The target is a bacterial DUF1844 domain-containing protein, or possibly one domain of it.

Target sequence, whose residues take no prefix: MSQEKATFIHLIVSMAEAAYVNLGVVEDPFTKKKAKDLKQAKYTIDMLEVLKEKTKGNLNKEEEELFDEVLYDLRVRYLEESKQSG

Starting antibody Fv, with heavy (H:) and light (L:) chains each numbered sequentially: VH: QVQLQQSGDDLVKPGASVKLSCKASGYTLFYSSLDWIKQRPGQGLEWIGRILPYIGLAYYNEIFKGKATLTVDISSSTAYIQLSSLSSEDSAVYFCARFIVSYRSLIYWGQGTSVTVSS VL: DIQMTQSPASLSASVGETVTITCRTSGDVEGRLAWYQQKQGKSPQLLVYNADNLADGVPSRFSGSGSVTQYTLKISSLQPEDFGNYYCQHSYNNIITFGGGTKVEIK

Computed backbone of the complex, before any changes:
């Protein structure tokens, strides 16, 4: 009996998953296919940036470390996938 | 506090596979990336790859693609590296280490596991 | 990819001396460079991160400096426990690269 509570971590991970799917590096969990939409990926990453700024000073250590890692990796991956689309 | 406890040393035959473990405690493995590093006897440090547990993706140094496979088991708080098709070049100490983005550095290291491939 | 050249490959020094180790990079790493100490048979330990920040618990006789493509680790007043190997490291696009290492030996 695991009851999943809505948490800030779940929000970050959900948005990150959407960005990774749009980068074409993770299968869409519904369609089971990889497809790039780099415009949508960038938009989602930008939304995460806005969220990070709006929550500044209100994150616990685990939330902040995860958020930093997610944004770092998504930015790096976005640049890599943008080169391949070239 | 944060600790990475690695599995015991292995003696293996050429052509075999080995799976090494790295058990994390003092933090939640799901929230943080974990890296693996190789060091052959008397040699320097060589980065193998990084796994991102929250999304299940791994990044590899090109020379380890096809050699190493990184996985995690969140329920046991354990990360794994599997090394395939072992040869004498794979005889080394293997470390796991936790990468912290704000430091751009490997802050916490496991004690290392020595793998010896004997012919 | 960023290439890293660490020098010297080895050096001999006496207790109390000051030594410097240099890490040169083929491109600008923007100060995102770390230094590690590894004693024989042990794991590496972080000394310096982001070029000039001392990690927690590291003695103040260690210091890092540098910018762009040239970085330096300085060990002032060398102690017996400082003998061992030293490595620089940077992270670029989720890739970690280590320098070739510097062995610091007792003279």
């Amino acid at each position: 009996m695991s009851q999943e509570k809505a948490t800030f971590i779940h929000l970050i991970v959900s948005m990150a998953e959407a960005a990774y799917v749009n980068l074409g590096v993770v299968e869409d969990p519904f369609t089971k296919k990889k497809a790039k939409d780099l415009k949508q990926a960038k938009y989602t990453i930008d939304m995460l940036e806005v969220l990070k700024e709006k929550t500044k000073g209100n994150l616990n250590k685990e939330e902040e470390e995860l958020f930093d890692e997610v944004l770092y990796d998504l930015r790096v991956r976005y640049l890599e996938e943008s080169k391949q689309s070239g | 506090q944060v600790q990475l406890q690695q599995s015991g040393d292995d003696l293996v035959k050429p052509g075999a596979s080995v799976k090494l473990s790295c058990k994390a405690s003092g933090y939640t493995l799901f929230y943080s990336s974990l890296d693996w590093i190789k060091q052959r006897p008397g040699q320097g440090l060589e980065w193998i790859g990084r796994i991102l547990p929250y999304i299940g993706l791994a990044y590899y140094n090109e020379i380890f693609k096809g050699k190493a496979t990184l996985t995690v088991d969140i329920s046991s708080s354990t990360a794994y590296i599997q090394l395939s098709s072992l040869s004498s070049e794979d005889s080394a100490v293997y470390f796991c280490a936790r990468f912290i983005v704000s430091y751009r550095s490997l802050i916490y290291w496991g004690q290392g596991t020595s793998v010896t491939v004997s012919s | 990819d960023i290439q890293m050249t660490q020098s010297p490959a080895s050096l001999s020094a006496s207790v109390g001396e000051t030594v410097t180790i240099t890490c040169r990079t083929s491109g600008d790493v923007e100060g995102r460079l770390a230094w590690y100490q590894q004693k024989q048979g042990k794991s590496p330990q972080l000394l310096v991160y982001n070029a000039d920040n001392l990690a927690d618990g590291v003695p103040s006789r260690f210091s890092g400096s540098g910018s762009v493509t040239q970085y330096t680790l300085k060990i002032s007043s060398l102690q017996p426990e400082d003998f061992g190997n030293y490595y620089c490291q940077h992270s670029y696009n989720n890739i970690i690269t280590f320098g070739g290492g510097t062995k610091v030996e007792i003279k």

Every structure and outcome here is a computed prediction, plausible but untested by experiment.

## Candidate 1: L:R32E

Is L:R32E a stronger binder, a weaker one, or no different? Stronger, the model predicts. The arginine in CDR-L1 has no stable contact, whereas glutamate hydrogen-bonds to Y72, whose hydroxyl suits a carboxylate partner. That bond probably outweighs the contacts lost at H:L52 and H:Y54. This becomes the best design so far.

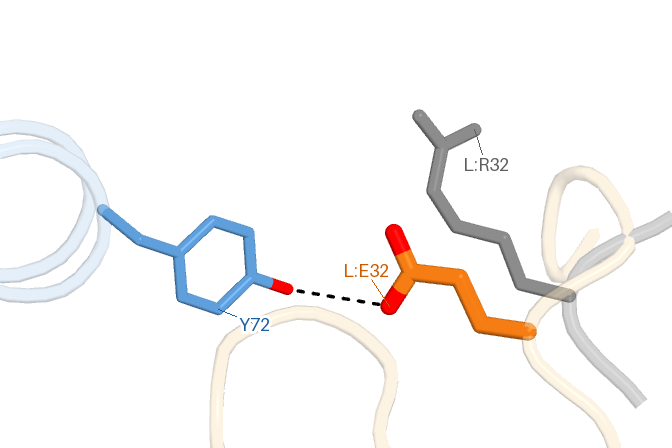
L:R32E beside Y72, with the old side chain in gray, the new one in orange and the target in blue. Dashes in these pictures mark polar contacts in a single prediction; a bond that most other predictions lack is treated as absent in the text.

## Candidate 2: H:Y54L

Would H:Y54L help or hurt the interaction? It is predicted to hurt. The CDR-H2 tyrosine rests against L66 and V70, while leucine touches V13 instead. The smaller side chain seems unable to fill the same hydrophobic patch, so tyrosine stays.

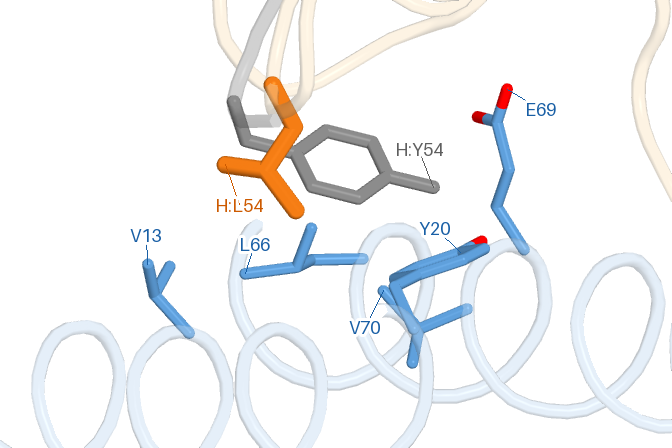
H:Y54L with V13, Y20, L66, E69 and V70.

## Candidate 3: H:I55K

Does H:I55K lose affinity for the target? Yes, the predicted loss is large. Isoleucine nestles against E17, Y20 and V26, and with lysine the model finds no reliable placement for the antibody. Despite the nearby glutamate, this spot appears to favor compact hydrophobic packing.

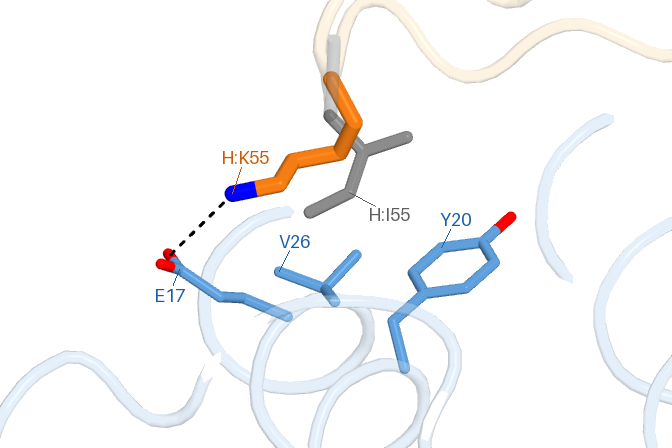
H:I55K with E17, Y20 and V26.

## Candidate 4: H:V101A and L:N94Y

How do H:V101A and L:N94Y together change affinity? They probably leave it about the same. In CDR-H3, alanine gives up valine's contact with D68 but adds a backbone hydrogen bond to E69. In CDR-L3, tyrosine trades asparagine's Y72 contact and D73 hydrogen bond for contacts with V76 and R77. Gains and losses may cancel, and neither replacement is kept.

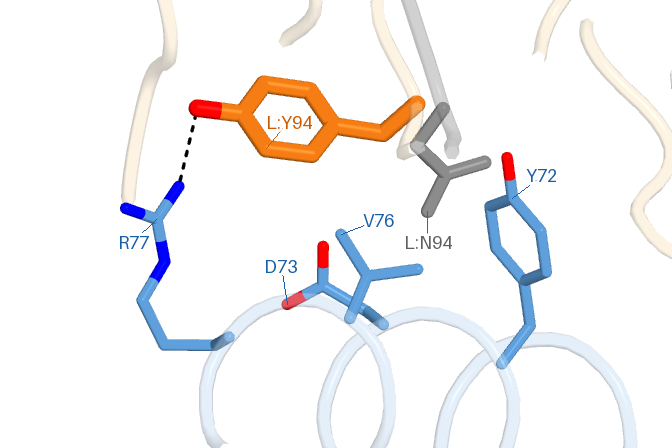
L:N94Y with Y72, D73, V76 and R77.

## Candidate 5: H:L52I and H:I55Y

Can I order H:L52I with H:I55Y without worrying about binding? No, it likely drops sharply. Position H:52 only grazes the target with either residue. H:Y55 hydrogen-bonds to the backbone of V13 and E17 and reaches A16, but leaves V26. Losing that hydrophobic contact may matter, though either replacement could be responsible.

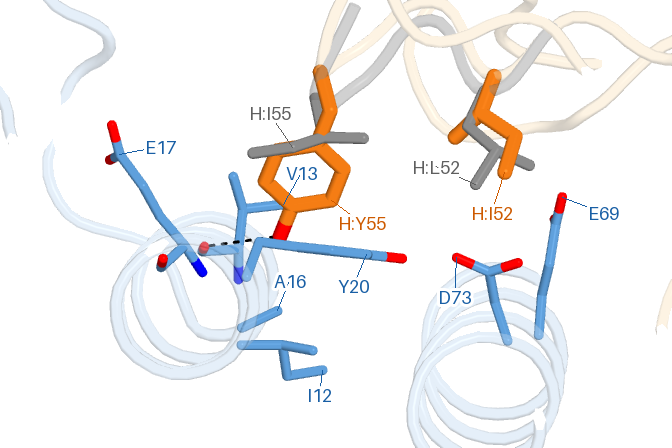
H:I55Y and H:L52I with V13, A16, E17, Y20 and D73.

## Candidate 6: H:V101K

Does H:V101K count as stronger, weaker or unchanged? Weaker, by prediction. Lysine keeps valine's contacts with D68 and Y72 but loses E69, and forms no salt bridge despite the acidic surroundings. H:S33 also loses its hydrogen bonds to E69, suggesting that the long side chain disturbs the local fit.

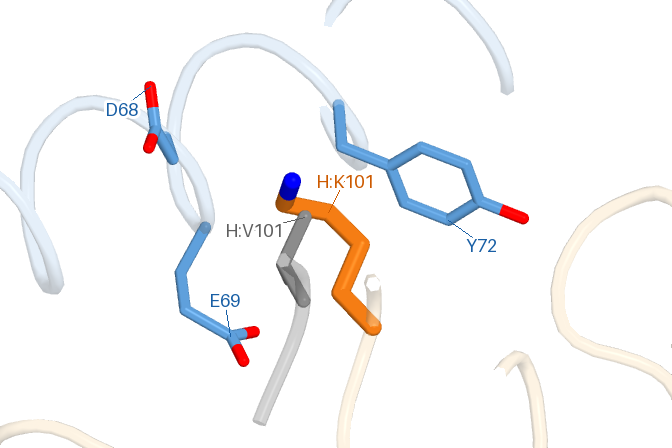
H:V101K with D68, E69 and Y72.

## Candidate 7: H:S33Y and L:N94S

Would H:S33Y with L:N94S help or hurt? Neither, really, according to the model. The new CDR-H1 tyrosine keeps the backbone bond to E69 and lies against E69 and Y72. Serine at L:94 loses the D73 hydrogen bond and only brushes the target. One may offset the other, and the pair is set aside.

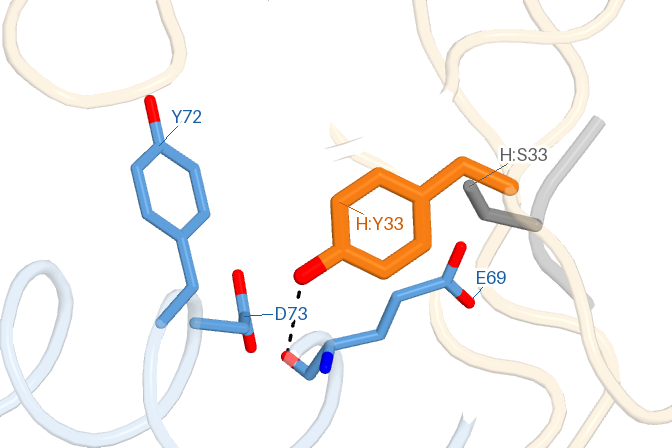
H:S33Y with E69, Y72 and D73.

## Candidate 8: H:Y31V and H:S33A

Does combining H:Y31V and H:S33A cost affinity? No, predicted affinity rises. Valine retains tyrosine's contacts with I9 and E62 and adds L66, a natural hydrophobic partner. Alanine keeps the backbone bond to E69 without serine's side-chain bond. H:F30 gains V13, while H:R98 loses its salt bridge to E65. The credit cannot be divided, and both replacements join the best design so far.

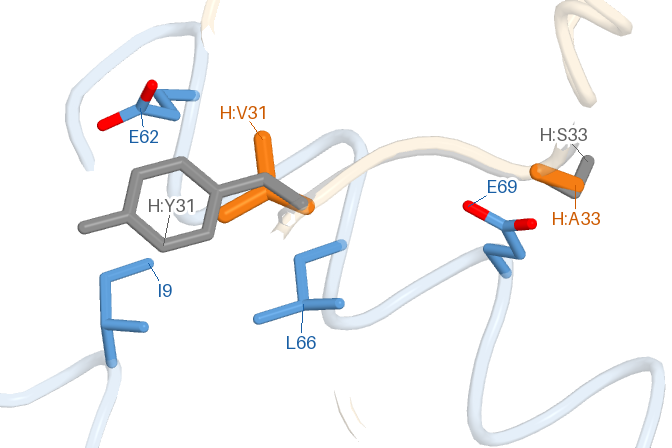
H:Y31V and H:S33A with I9, E62, L66 and E69.

## Candidate 9: H:L52P and H:S102I

What do H:L52P and H:S102I do to affinity? They probably lower it a great deal. Proline, like leucine, makes only glancing contact, and H:102 goes from skimming E65 to leaning on D68. Nearby, H:I55 loses E17 and H:L57 loses Y20. Proline may distort CDR-H2, but the pairing leaves the cause uncertain.

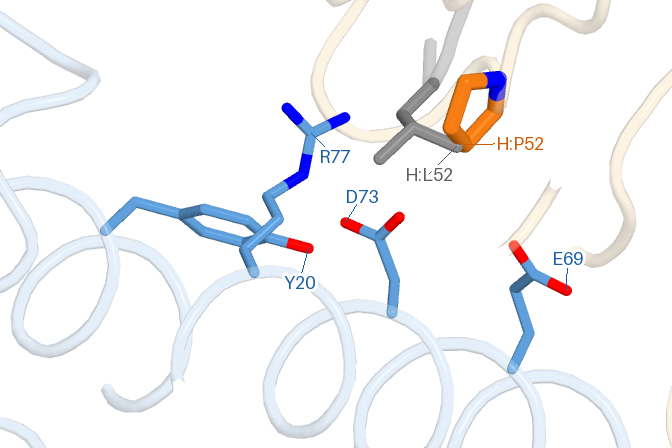
H:L52P with Y20, E69, D73 and R77.

## Candidate 10: H:R104F and L:N94S

Is H:R104F with L:N94S safe to order? No, binding is expected to fall. Phenylalanine sits against Y72 as arginine does, and serine swaps the D73 bond for a backbone bond to Y72. Both L:E32 and L:N93 lose their hydrogen bonds to Y72, so the pair may unsettle the polar network there.

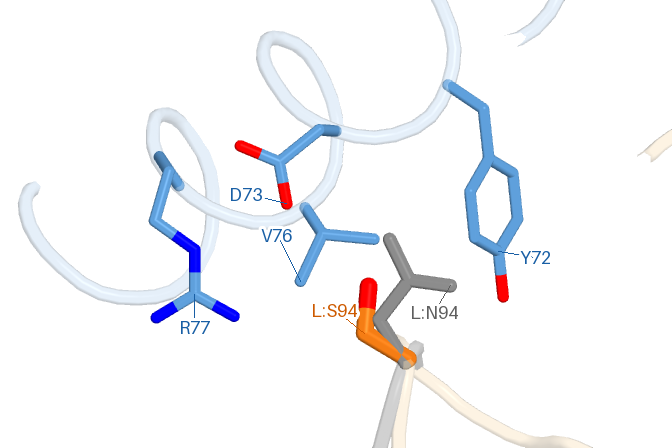
L:N94S with Y72, D73, V76 and R77.

## Candidate 11: H:V31P

Where does H:V31P belong: stronger, weaker or unchanged? Much weaker, the model says. Valine touches I9, E62 and L66, but proline holds no lasting contact, and H:F30 loses V13. Its constrained backbone probably reshapes CDR-H1, so valine stays.

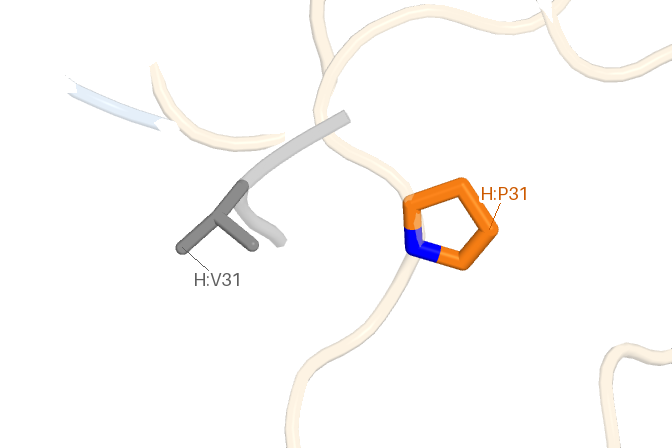
H:V31P, with the old binder laid onto the new pose and no target residue close enough to draw.

## Candidate 12: L:N94L

Would L:N94L help or hurt? Hurt, in the prediction. Leucine lies against Y72, D73 and V76 but cannot reproduce asparagine's hydrogen bond to D73. Its neighbor L:N93 also lets go of Y72 and V76. The added hydrophobic contact apparently fails to make up for this.

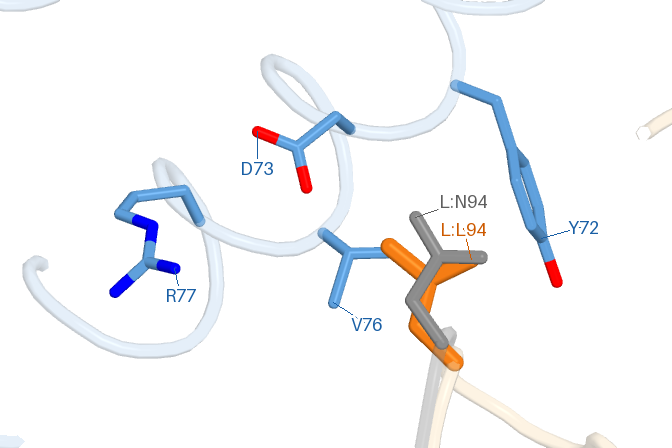
L:N94L with Y72, D73, V76 and R77.

## Candidate 13: L:I96S

Does L:I96S give up affinity? No, it is predicted to gain some. Neither residue at this CDR-L3 position has a stable target contact, so any effect is presumably indirect. H:T28 gains a backbone bond to E62, H:S32 bonds to E65 and H:L52 meets E69, although H:V31 loses I9. This is now the best design so far.

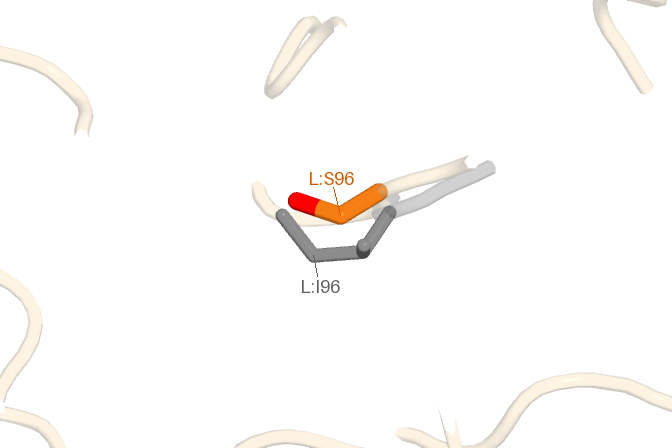
L:I96S, with no target residue close enough to draw.

## Candidate 14: H:L52N and L:N93Q

How do H:L52N and L:N93Q affect affinity? They probably lower it. Asparagine exchanges leucine's packing against E69 and D73 for a hydrogen bond to D73. Glutamine keeps the V76 contact and the backbone bond to Y72, but drops the one to R77. Either change could contribute, and neither is kept.

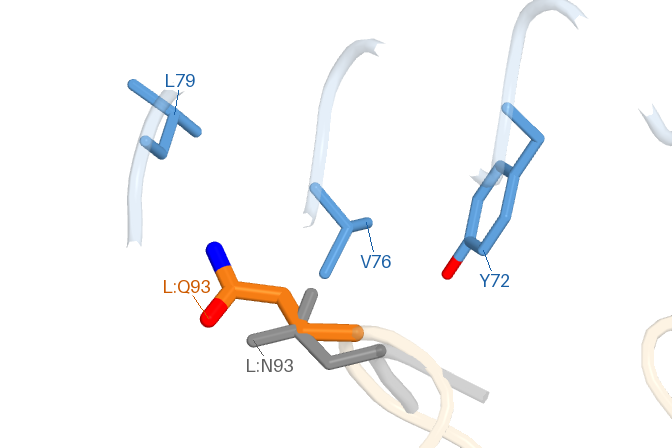
L:N93Q with Y72, V76 and L79.

## Candidate 15: H:L52N

Can I order H:L52N alone without risking binding? No, it likely weakens. The D73 hydrogen bond again replaces leucine's packing, while H:R104 and L:E32 lose their bonds to Y72. Leucine's shape seems to matter more than an extra polar contact, and this replacement could explain the previous result by itself.

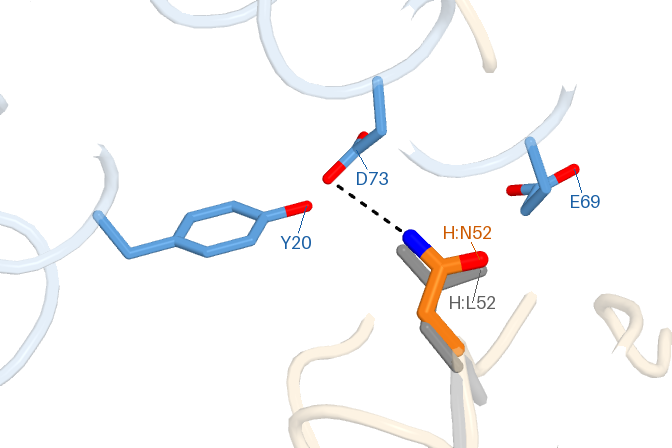
H:L52N with Y20, E69 and D73.

## Candidate 16: H:V101Y and L:N94P

Is H:V101Y with L:N94P stronger, weaker or no different? Far weaker, as modelled. Tyrosine adds Y72 to valine's contacts with D68 and E69. Proline touches only V76, abandoning asparagine's Y72 contact and its bonds to E69 and D73. Those losses are a plausible cause, but the bulky tyrosine may share the blame.

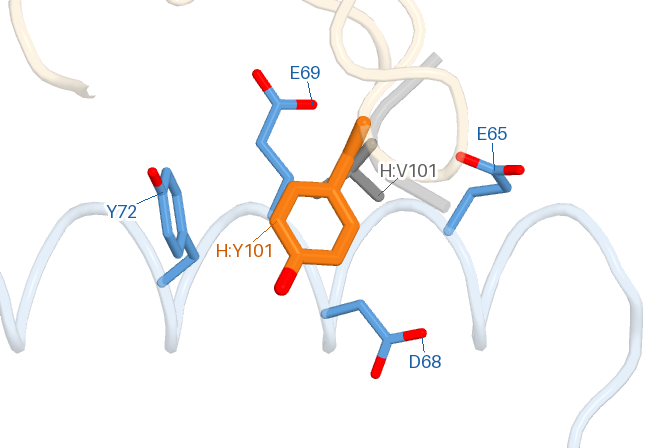
H:V101Y with E65, D68, E69 and Y72.

## Candidate 17: L:S91F

Would L:S91F help or hurt? The model expects it to hurt badly. Serine in CDR-L3 hardly reaches Y72, and phenylalanine gains a backbone bond to it. However, H:R104 loses its Y72 bond, H:V31 loses E62 and H:L52 loses E69. The large ring may shift how the heavy chain sits.

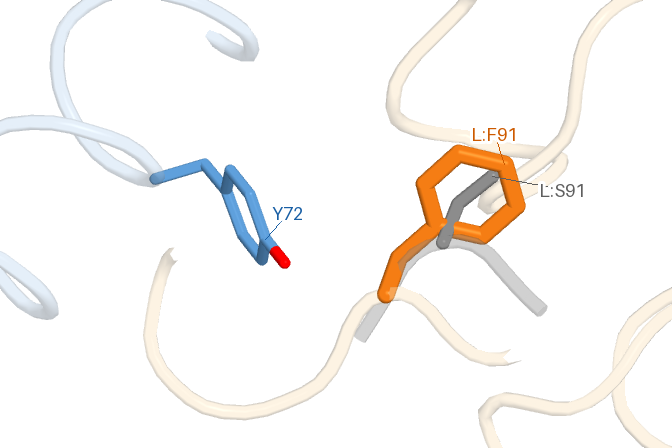
L:S91F with Y72.

## What the target wants

The best design overall is candidate 13, which carries H:Y31V, H:S33A, L:R32E and L:I96S. It has a confidently modelled interface and is predicted to bind far better than the starting antibody.

Final sequence: VH: QVQLQQSGDDLVKPGASVKLSCKASGYTLFVSALDWIKQRPGQGLEWIGRILPYIGLAYYNEIFKGKATLTVDISSSTAYIQLSSLSSEDSAVYFCARFIVSYRSLIYWGQGTSVTVSS VL: DIQMTQSPASLSASVGETVTITCRTSGDVEGELAWYQQKQGKSPQLLVYNADNLADGVPSRFSGSGSVTQYTLKISSLQPEDFGNYYCQHSYNNISTFGGGTKVEIK

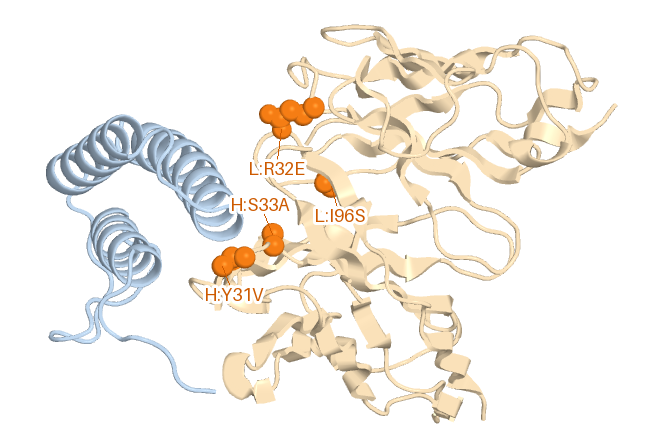
The final complex, with the target in pale blue, the binder in pale orange and side chains that differ from the start as orange spheres.

The predictions favor hydrophobic side chains across I9, V13, Y20, V26, L66 and V70. H:F30, H:V31, H:Y54, H:I55 and H:L57 cover this mostly helical surface, with an aromatic ring preferred to leucine at H:54 and isoleucine preferred to lysine at H:55.

The target's acidic helix takes a mixture of hydrogen bonds and compact packing. H:T28 meets E62, H:S32 and H:R98 meet E65, and H:Y59 and L:N94 meet D73, while leucine at H:52 and valine at H:101 lie against the acidic side chains. Around Y72, the model favors polar partners at L:E32, L:N93 and H:R104, with small serines at L:91 and L:96.

The predictions argue against adding lysine merely because acids are near, against bulk at L:91, and against trading asparagine for leucine at L:94. Proline also looks risky in these loops, since every candidate that introduces one is predicted to bind far more weakly.